A binder for this site has to cover a mixed surface: aromatic and aliphatic side chains on helices, charged groups among them, and neighboring strands whose backbone can take part in hydrogen bonds. The chemical problem is to bury the greasy parts without stranding a polar group. The target is a lysozyme inhibitor LprI-like N-terminal domain-containing protein from Sphingobium, possibly just one domain of it, and the binder is a nanobody. All structures and binding outcomes here are computed, and none comes from an experiment.

Target sequence: MPVSAYAASCDAPRNGFDNVYCFAKVYMDLDRQLNENYVALMKLLNPAQKQVLRDGQRGWIAARDKQCYRSEGNSNAVNIDCALSTTRGRIQFLSDRLAECRGTGCNLSKLGRVGDS

Starting nanobody: QVQLQESGGGLVQPGGSLRLSCAASGTIFSIPLMGWYRQAPGKERELVASITRGGTAGYAESVEGRFTISRDNVKNTLYLQMNSLKPEDTAMYYCRDVLGTSWGQGTQVTVSS

Structure prediction before any mutation:
């Protein structure tokens, strides 16, 4: 019988020191997935559509930073759950746009979305 | 976004030391989490070390005890002190805001006997 992977990997960080490293490691994998989806989608778009997606992605990055970095007031920390959740959502958003472009056709009104709105 | 430029790489013998620098075009005080990454030929890029604004650092198991990440918020510079270098440390090294959007050119570290 296979031995299950232990939960001590970066799936469940144990303390503040390990949490920071494990967050950065997990986030690197999400960033890679995000970029893979973005590049694949860009390959399916004409120049005008590419600009719409590029602007949307820049807007999403700004929104993630505003929502997940708390540099004003008393907080100077990254909200780890926020950064992971918003990035996983953006990976899915881009995957959905890929499926549309490969199927019924790219939905221009969705390509430019910045996230929660 | 603050622009970051890596330097300090080179050719070094096994067991040797190097200190990498990551110079910023502006203040890094507002960047809560920075990291050093590396990519060896034919391999995926990997996180080597990360450090918070307050100086809390974390390391990959493969480098723990040999590498030290540090940041100087006055000089706006991130460092990676690499001791006891091994051939498997050969890679292009990159510094980055962990939530950043792009990669620099990196600095090559080559460890050969």
């Amino acid at each position: 019988m296979p031995v299950s992977a232990y939960a001590a990997s970066c799936d469940a960080p144990r303390n503040g020191f390990d949490n920071v490293y494990c967050f950065a490691k997990v986030y690197m994998d999400l960033d890679r997935q995000l970029n893979e989806n973005y590049v694949a989608l860009m390959k399916l778009l004409n120049p005008a559509q590419k600009q719409v997606l590029r602007d949307g992605q820049r807007g999403w990055i700004a929104a993630r930073d505003k929502q997940c970095y708390r540099s004003e007031g008393n907080s100077n920390a990254v909200n780890i759950d926020c950064a992971l959740s918003t990035t996983r959502g953006r990976i899915q958003f881009l995957s959905d746009r890929l499926a549309e472009c490969r199927g019924t056709g790219c939905n221009l009104s969705k390509l430019g979305r910045v996230g929660d709105s | 976004q603050v622009q970051l430029q890596e330097s300090g790489g080179g050719l070094v013998q096994p067991g040797g030391s190097l200190r990498l620098s990551c110079a910023a075009s502006g203040t890094i005080f507002s960047i809560p989490l920075m990291g050093w990454y590396r990519q060896a030929p034919g391999k995926e890029r990997e996180l080597v070390a990360s450090i918070t604004r307050g100086g809390t650092a974390g390391y990959a198991e493969s480098v723990e005890g040999r590498f030290t990440i540090s940041r100087d918020n006055v000089k706006n510079t991130l460092y990676l002190q690499m001791n006891s270098l091994k051939p498997e440390d050969t890679a292009m090294y990159y510094c980055r805001d962990v939530l950043g959007t792009s990669w620099g050119q990196g600095t090559q570290v080559t460890v050969s006997s």

Numbering runs sequentially along each chain rather than following an antibody scheme. Mutations are always in the nanobody, and each round is compared with the parent sequence, meaning the best design so far.

At the start, the nanobody's framework residues Y37 and L47 and its CDR3 residue V98 lie on a helical face that includes target A24 and M28. In CDR3, R96 forms a salt bridge with target D31, while L99 rests against target Y27 and Y69 and makes a backbone hydrogen bond to target R64.

Round 1 tries L33I+T56L+V98R+L99F, which ranks far worse. In the parent, L33 covers target V20 and F23, and T56 meets target F17. The variant has no reliable modelled pose, so its contacts are unknown. Putting a long, charged arginine where valine sits against target A24 may be costly, but these mutations cannot be judged separately.

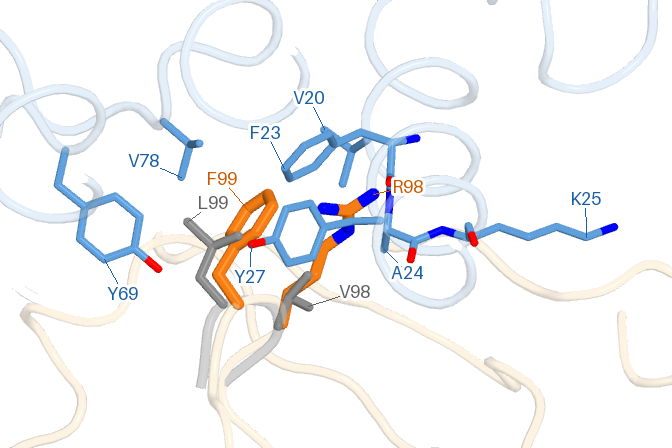
L99F and V98R near target A24, Y27 and Y69, with the variant laid onto the earlier pose; old side chains are gray, new ones orange and target residues blue. Only one of the repeated predictions is pictured each time, with dashes for its possible hydrogen bonds; some don't hold up in repeat predictions, and the text doesn't count them.

In round 2, A57V+G58M+D97M+T101F also ranks far worse. Methionine cannot reproduce the hydrogen bond from D97 to target Y69, and phenylalanine is much bulkier than the threonine lying on target I61. The CDR2 positions 57 and 58 only graze the target in the parent. With no dependable pose, the cause stays open.

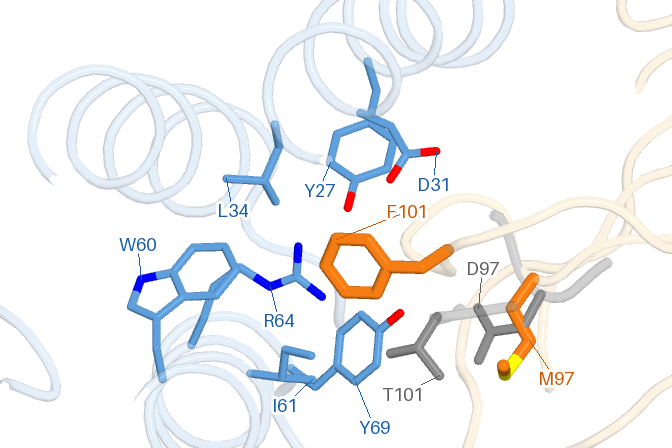
T101F and D97M with target Y27, I61, R64 and Y69.

S50F+Y59F+D97T+L99F, in round 3, ranks far worse. It changes both CDR3 contacts with target Y69 and puts a ring at position 50, where serine skims target V20, Y21 and A24. Crowding is plausible, though the binding arrangement is too uncertain to show it.

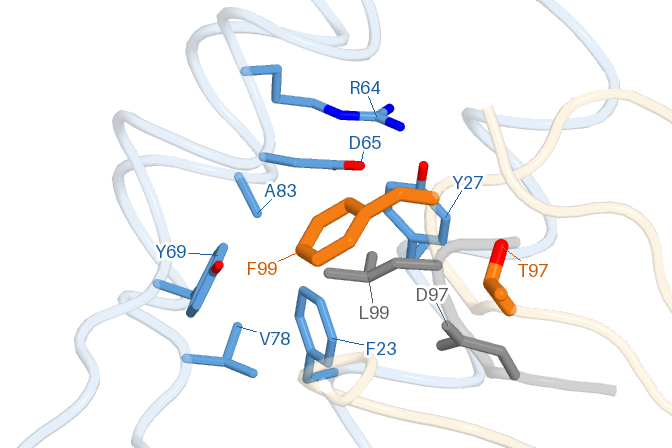
L99F and D97T beside target Y27, R64 and Y69.

Round 4 brings S50I+A57L+Y59S+L99Y and ranks worse. The CDR2 mutations alter marginal contacts, while tyrosine replaces the leucine between target Y27 and Y69. A rigid ring might fit poorly there, but the variant cannot be placed with confidence.

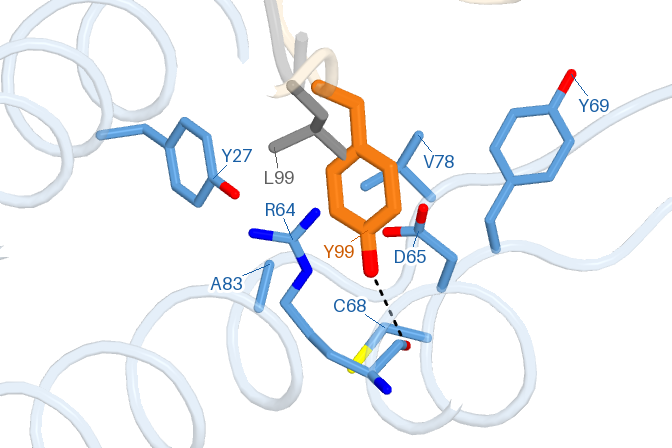
L99Y among target Y27, R64, Y69 and A83.

The round 5 set, S50G+R53Y+A57P+Y59T, ranks far worse. It replaces the arginine lying against target N76, and its glycine and proline could change the shape of CDR2. No trustworthy pose emerges to test that idea.

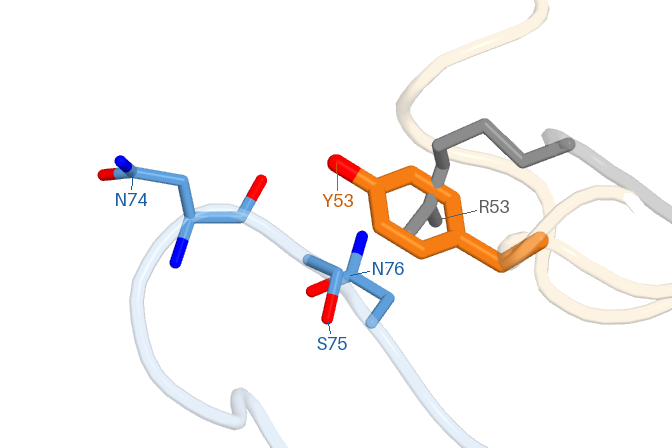
R53Y next to target N74, S75 and N76.

With P32K+R53S+R96E+L99V, round 6 ranks worse. Lysine replaces a CDR1 proline that sits on target Y69 and V78, and glutamate puts a negative charge where R96 pairs with target D31. Repulsion is a reasonable suspect, although the pose is unresolved and the other mutations may contribute.

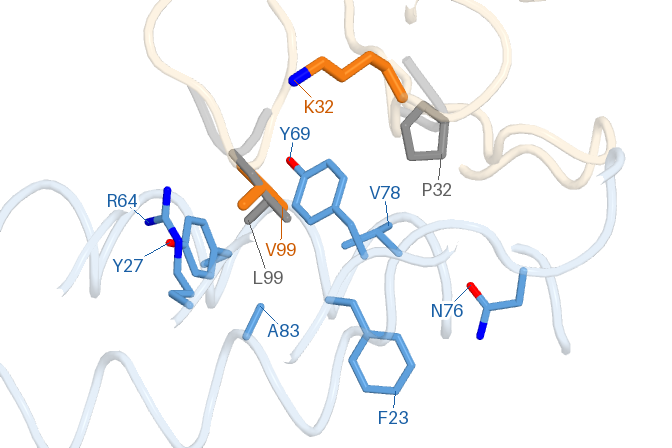
L99V and P32K with target Y27, Y69 and V78.

Round 7, I28T+P32F+T56G+V98I, ranks worse too. The nanobody's I28 has no lasting contact to lose, but the other mutations enlarge the residues on target V78 and A24 and remove the side chain on target F17. Again the pose is uncertain, and no single cause can be identified.

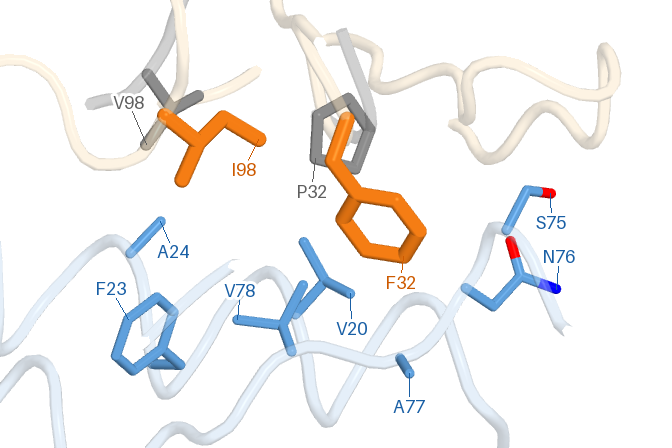
P32F and V98I near target A24, N76 and V78.

Round 8 tests L99M, and it ranks better. Methionine keeps leucine's contacts with target Y27 and Y69 and the backbone bond to target R64, and it also packs against target F23, R64 and A83. Its unbranched, flexible chain probably reaches into space that leucine leaves empty. Nearby, V98 gains contact with target Y27, while D97 loses its hydrogen bond to target Y69, which suggests that bond is dispensable. L99M enters the parent sequence.

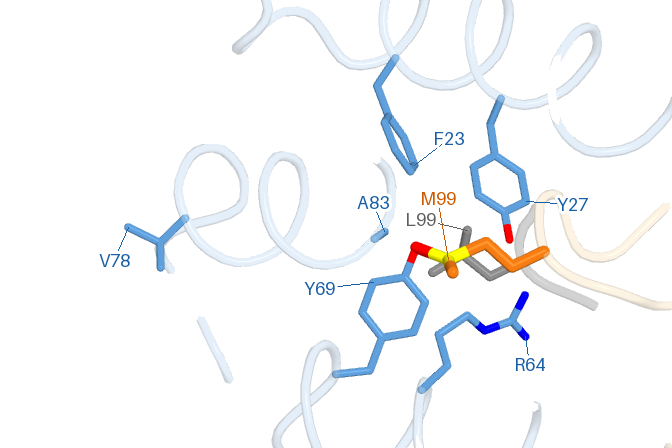
L99M surrounded by target F23, Y27, R64, Y69, V78 and A83.

In round 9, L33P+S50D+Y59L+R96K ranks far worse. Proline replaces the leucine covering target V20 and F23, aspartate brings charge to a largely nonpolar patch, and lysine changes the partner of target D31. Any of these could hurt, and there is no credible pose to distinguish them.

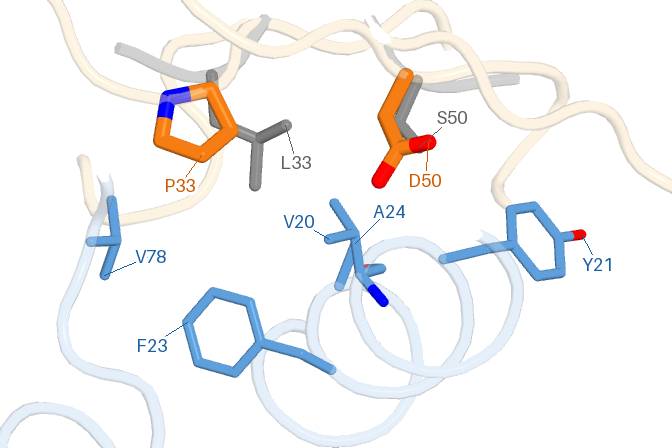
S50D and L33P by target V20, Y21, F23 and A24.

R53A+G100F ranks far worse in round 10. In the parent, R53 only brushes target S71, E72 and G73, and G100 just reaches target D31. Such light contacts do not explain the drop, and the variant's pose is unreliable. One possibility is that CDR3 needs glycine's small size or backbone freedom.

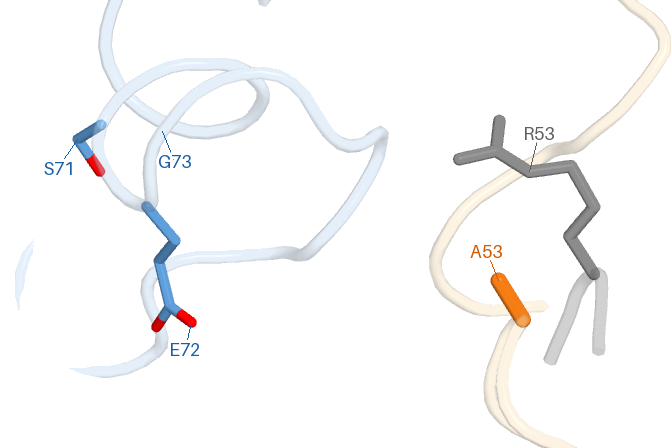
R53A near target S71, E72 and G73.

Round 11 combines P32A+S50N+I51V+Y59S and ranks about the same. Alanine retains proline's contact with target Y69, and N50 packs on target Y21 and hydrogen-bonds to the backbone of target V20. Positions 51 and 59 contribute little contact before or after. R53 gains bonds to target S75 and N76, while V98 loses target Y27. New hydrogen bonds need not bring a net gain, perhaps because polar groups must give up water to form them. The parent is kept.

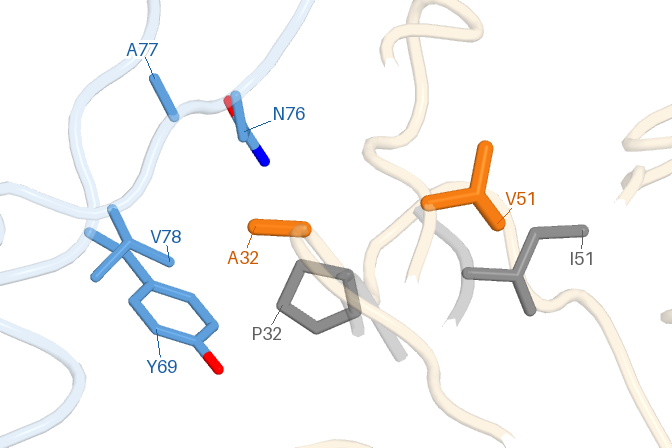
P32A and I51V with target Y69, N76, A77 and V78.

For F29Y+S50T+R53Q+A57V, in round 12, the design ranks better. Threonine's extra methyl group accompanies a shift from light contact to packing on target Y21. Q53 lies against target S75 and hydrogen-bonds to the backbone of target N76, where arginine only skirted nearby residues. Positions 29 and 57 make no steady contact before or after, and V98 loses target Y27. The contacts point to positions 50 and 53, but neither mutation is isolated, and the whole set is carried forward.

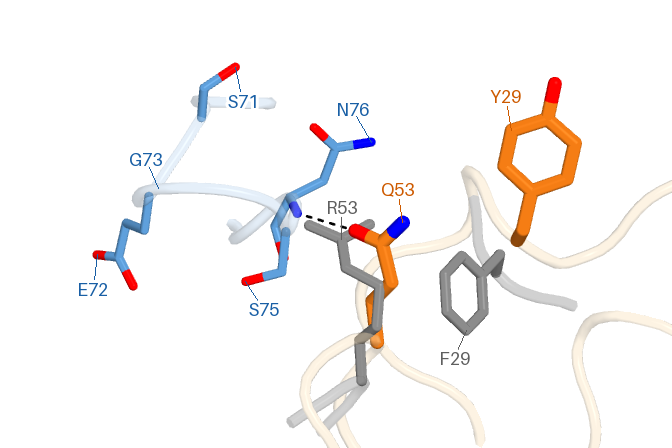
R53Q and F29Y, with target S71, E72, G73, S75 and N76.

Y59D, in round 13, leaves the ranking essentially unchanged. Tyrosine and aspartate both make only glancing contact with target Y21, so this side chain appears to matter little here. The parent keeps Y59.

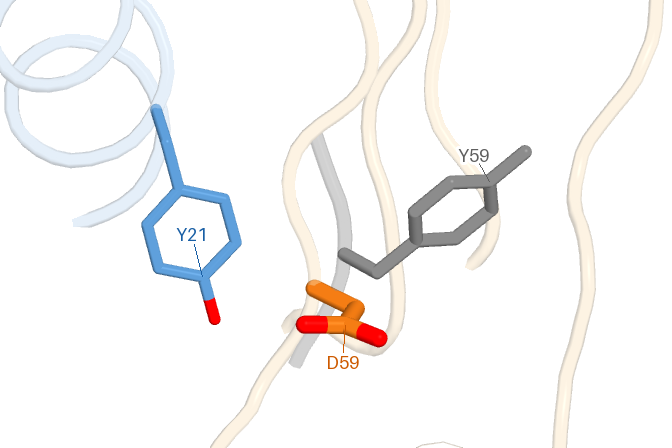
Y59D beside target Y21.

Round 14 introduces S30K+G58T, which ranks worse. T58 packs on target Y21, which glycine hardly reached, and the nanobody's R45 gains contact with target M28. However, position 30 loses its backbone hydrogen bond to target N76, and the nanobody's A60 loses one to target Y21. The added packing may come at the cost of a slightly displaced binder, though either mutation could be responsible.

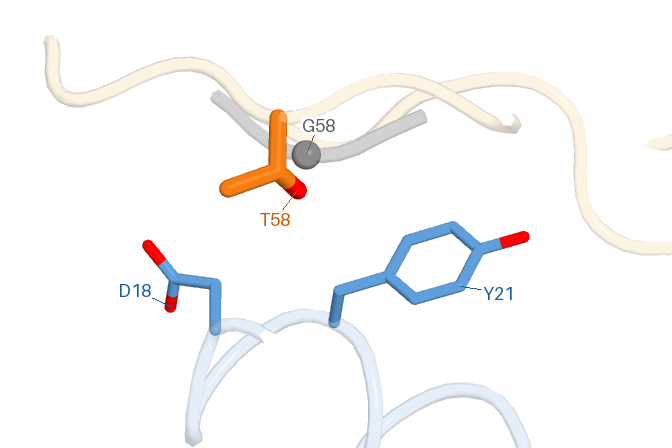
G58T near target D18 and Y21.

On its own, G58Y ranks worse in round 15. Where glycine just touched target Y21, tyrosine packs on target F17, V20 and Y21 and hydrogen-bonds to the backbone of target F17. R45 again meets target M28. These added contacts do not account for the decline. Since no replacement at 58 has appeared in an improved design, glycine may allow a backbone shape or close approach that larger residues disturb.

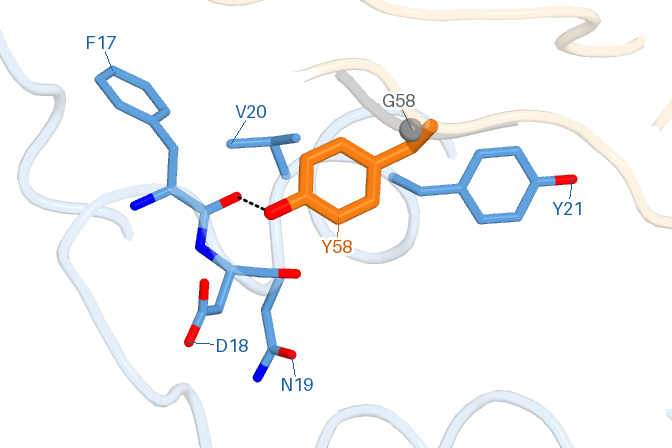
G58Y against target F17, V20 and Y21.

In round 16, T52Y+T56I ranks better. Y52 keeps threonine's contact with target V20, extends to target V78 and hydrogen-bonds to that residue's backbone, thereby spanning a helix and a strand. I56 lays a nonpolar side chain on target F17, which T56 no longer contacted steadily in the parent. Both plausibly help, and both join the parent sequence.

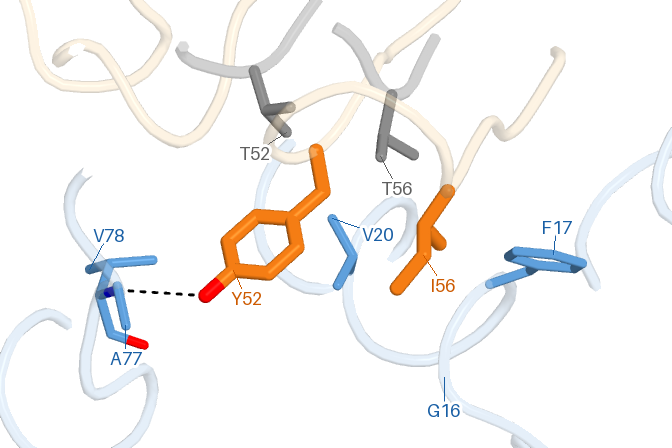
T52Y and T56I with target F17, V20, A77 and V78.

Round 17 makes the single mutation Y52F and ranks far worse. The ring still packs on target V20 and V78, but without the hydroxyl the bond to the target V78 backbone disappears. L33 also loses target V20, T50 loses target Y21 and Q53 loses its bond to target N76, while A60 gains packing on target Y21. The hydroxyl therefore seems to position the surrounding interface as well as making its own bond. Y52 stays.

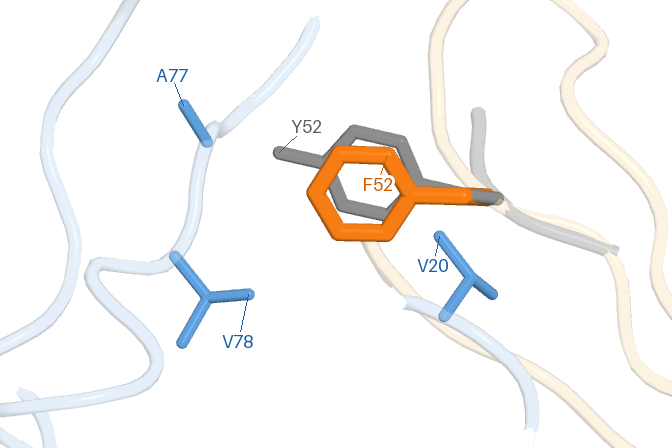
Y52F beside target V20, A77 and V78.

The best design overall is the round 16 sequence, carrying F29Y+S50T+T52Y+R53Q+T56I+A57V+L99M. It ranks far better than the starting nanobody, and its interface is predicted with confidence.

Final nanobody: QVQLQESGGGLVQPGGSLRLSCAASGTIYSIPLMGWYRQAPGKERELVATIYQGGIVGYAESVEGRFTISRDNVKNTLYLQMNSLKPEDTAMYYCRDVMGTSWGQGTQVTVSS

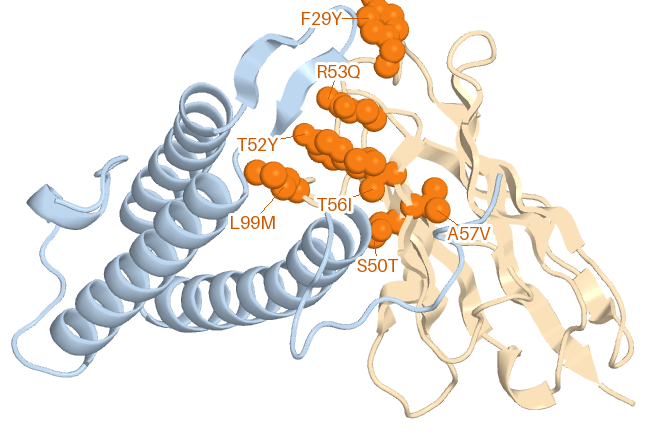
The final complex, with the target pale blue, the nanobody pale orange and side chains that differ from the start as orange spheres.

For this target, the predictions favor a flexible, nonpolar methionine at nanobody position 99, nestled among target F23, Y27, R64, Y69, V78 and A83, and a tyrosine at 52 whose hydroxyl reaches the target V78 backbone. These choices have the support of single mutations. Evidence from combined mutations also favors a small threonine at 50 on target Y21, a neutral, polar glutamine at 53 bonding to the target N76 backbone, and an aliphatic isoleucine at 56 on target F17. Around them, the best model retains nonpolar cover from the nanobody's P32, L33, Y37, L47 and V98, the S30 backbone bond to target N76, and the R96 salt bridge to target D31, while position 59 appears tolerant.

The predictions argue against removing the hydroxyl at 52 or enlarging G58, even when that adds contacts. More tentatively, because these changes appear only in combinations, they discourage aromatic rings at 99 or 100, replacing R96, and introducing charge against the target's nonpolar helical face.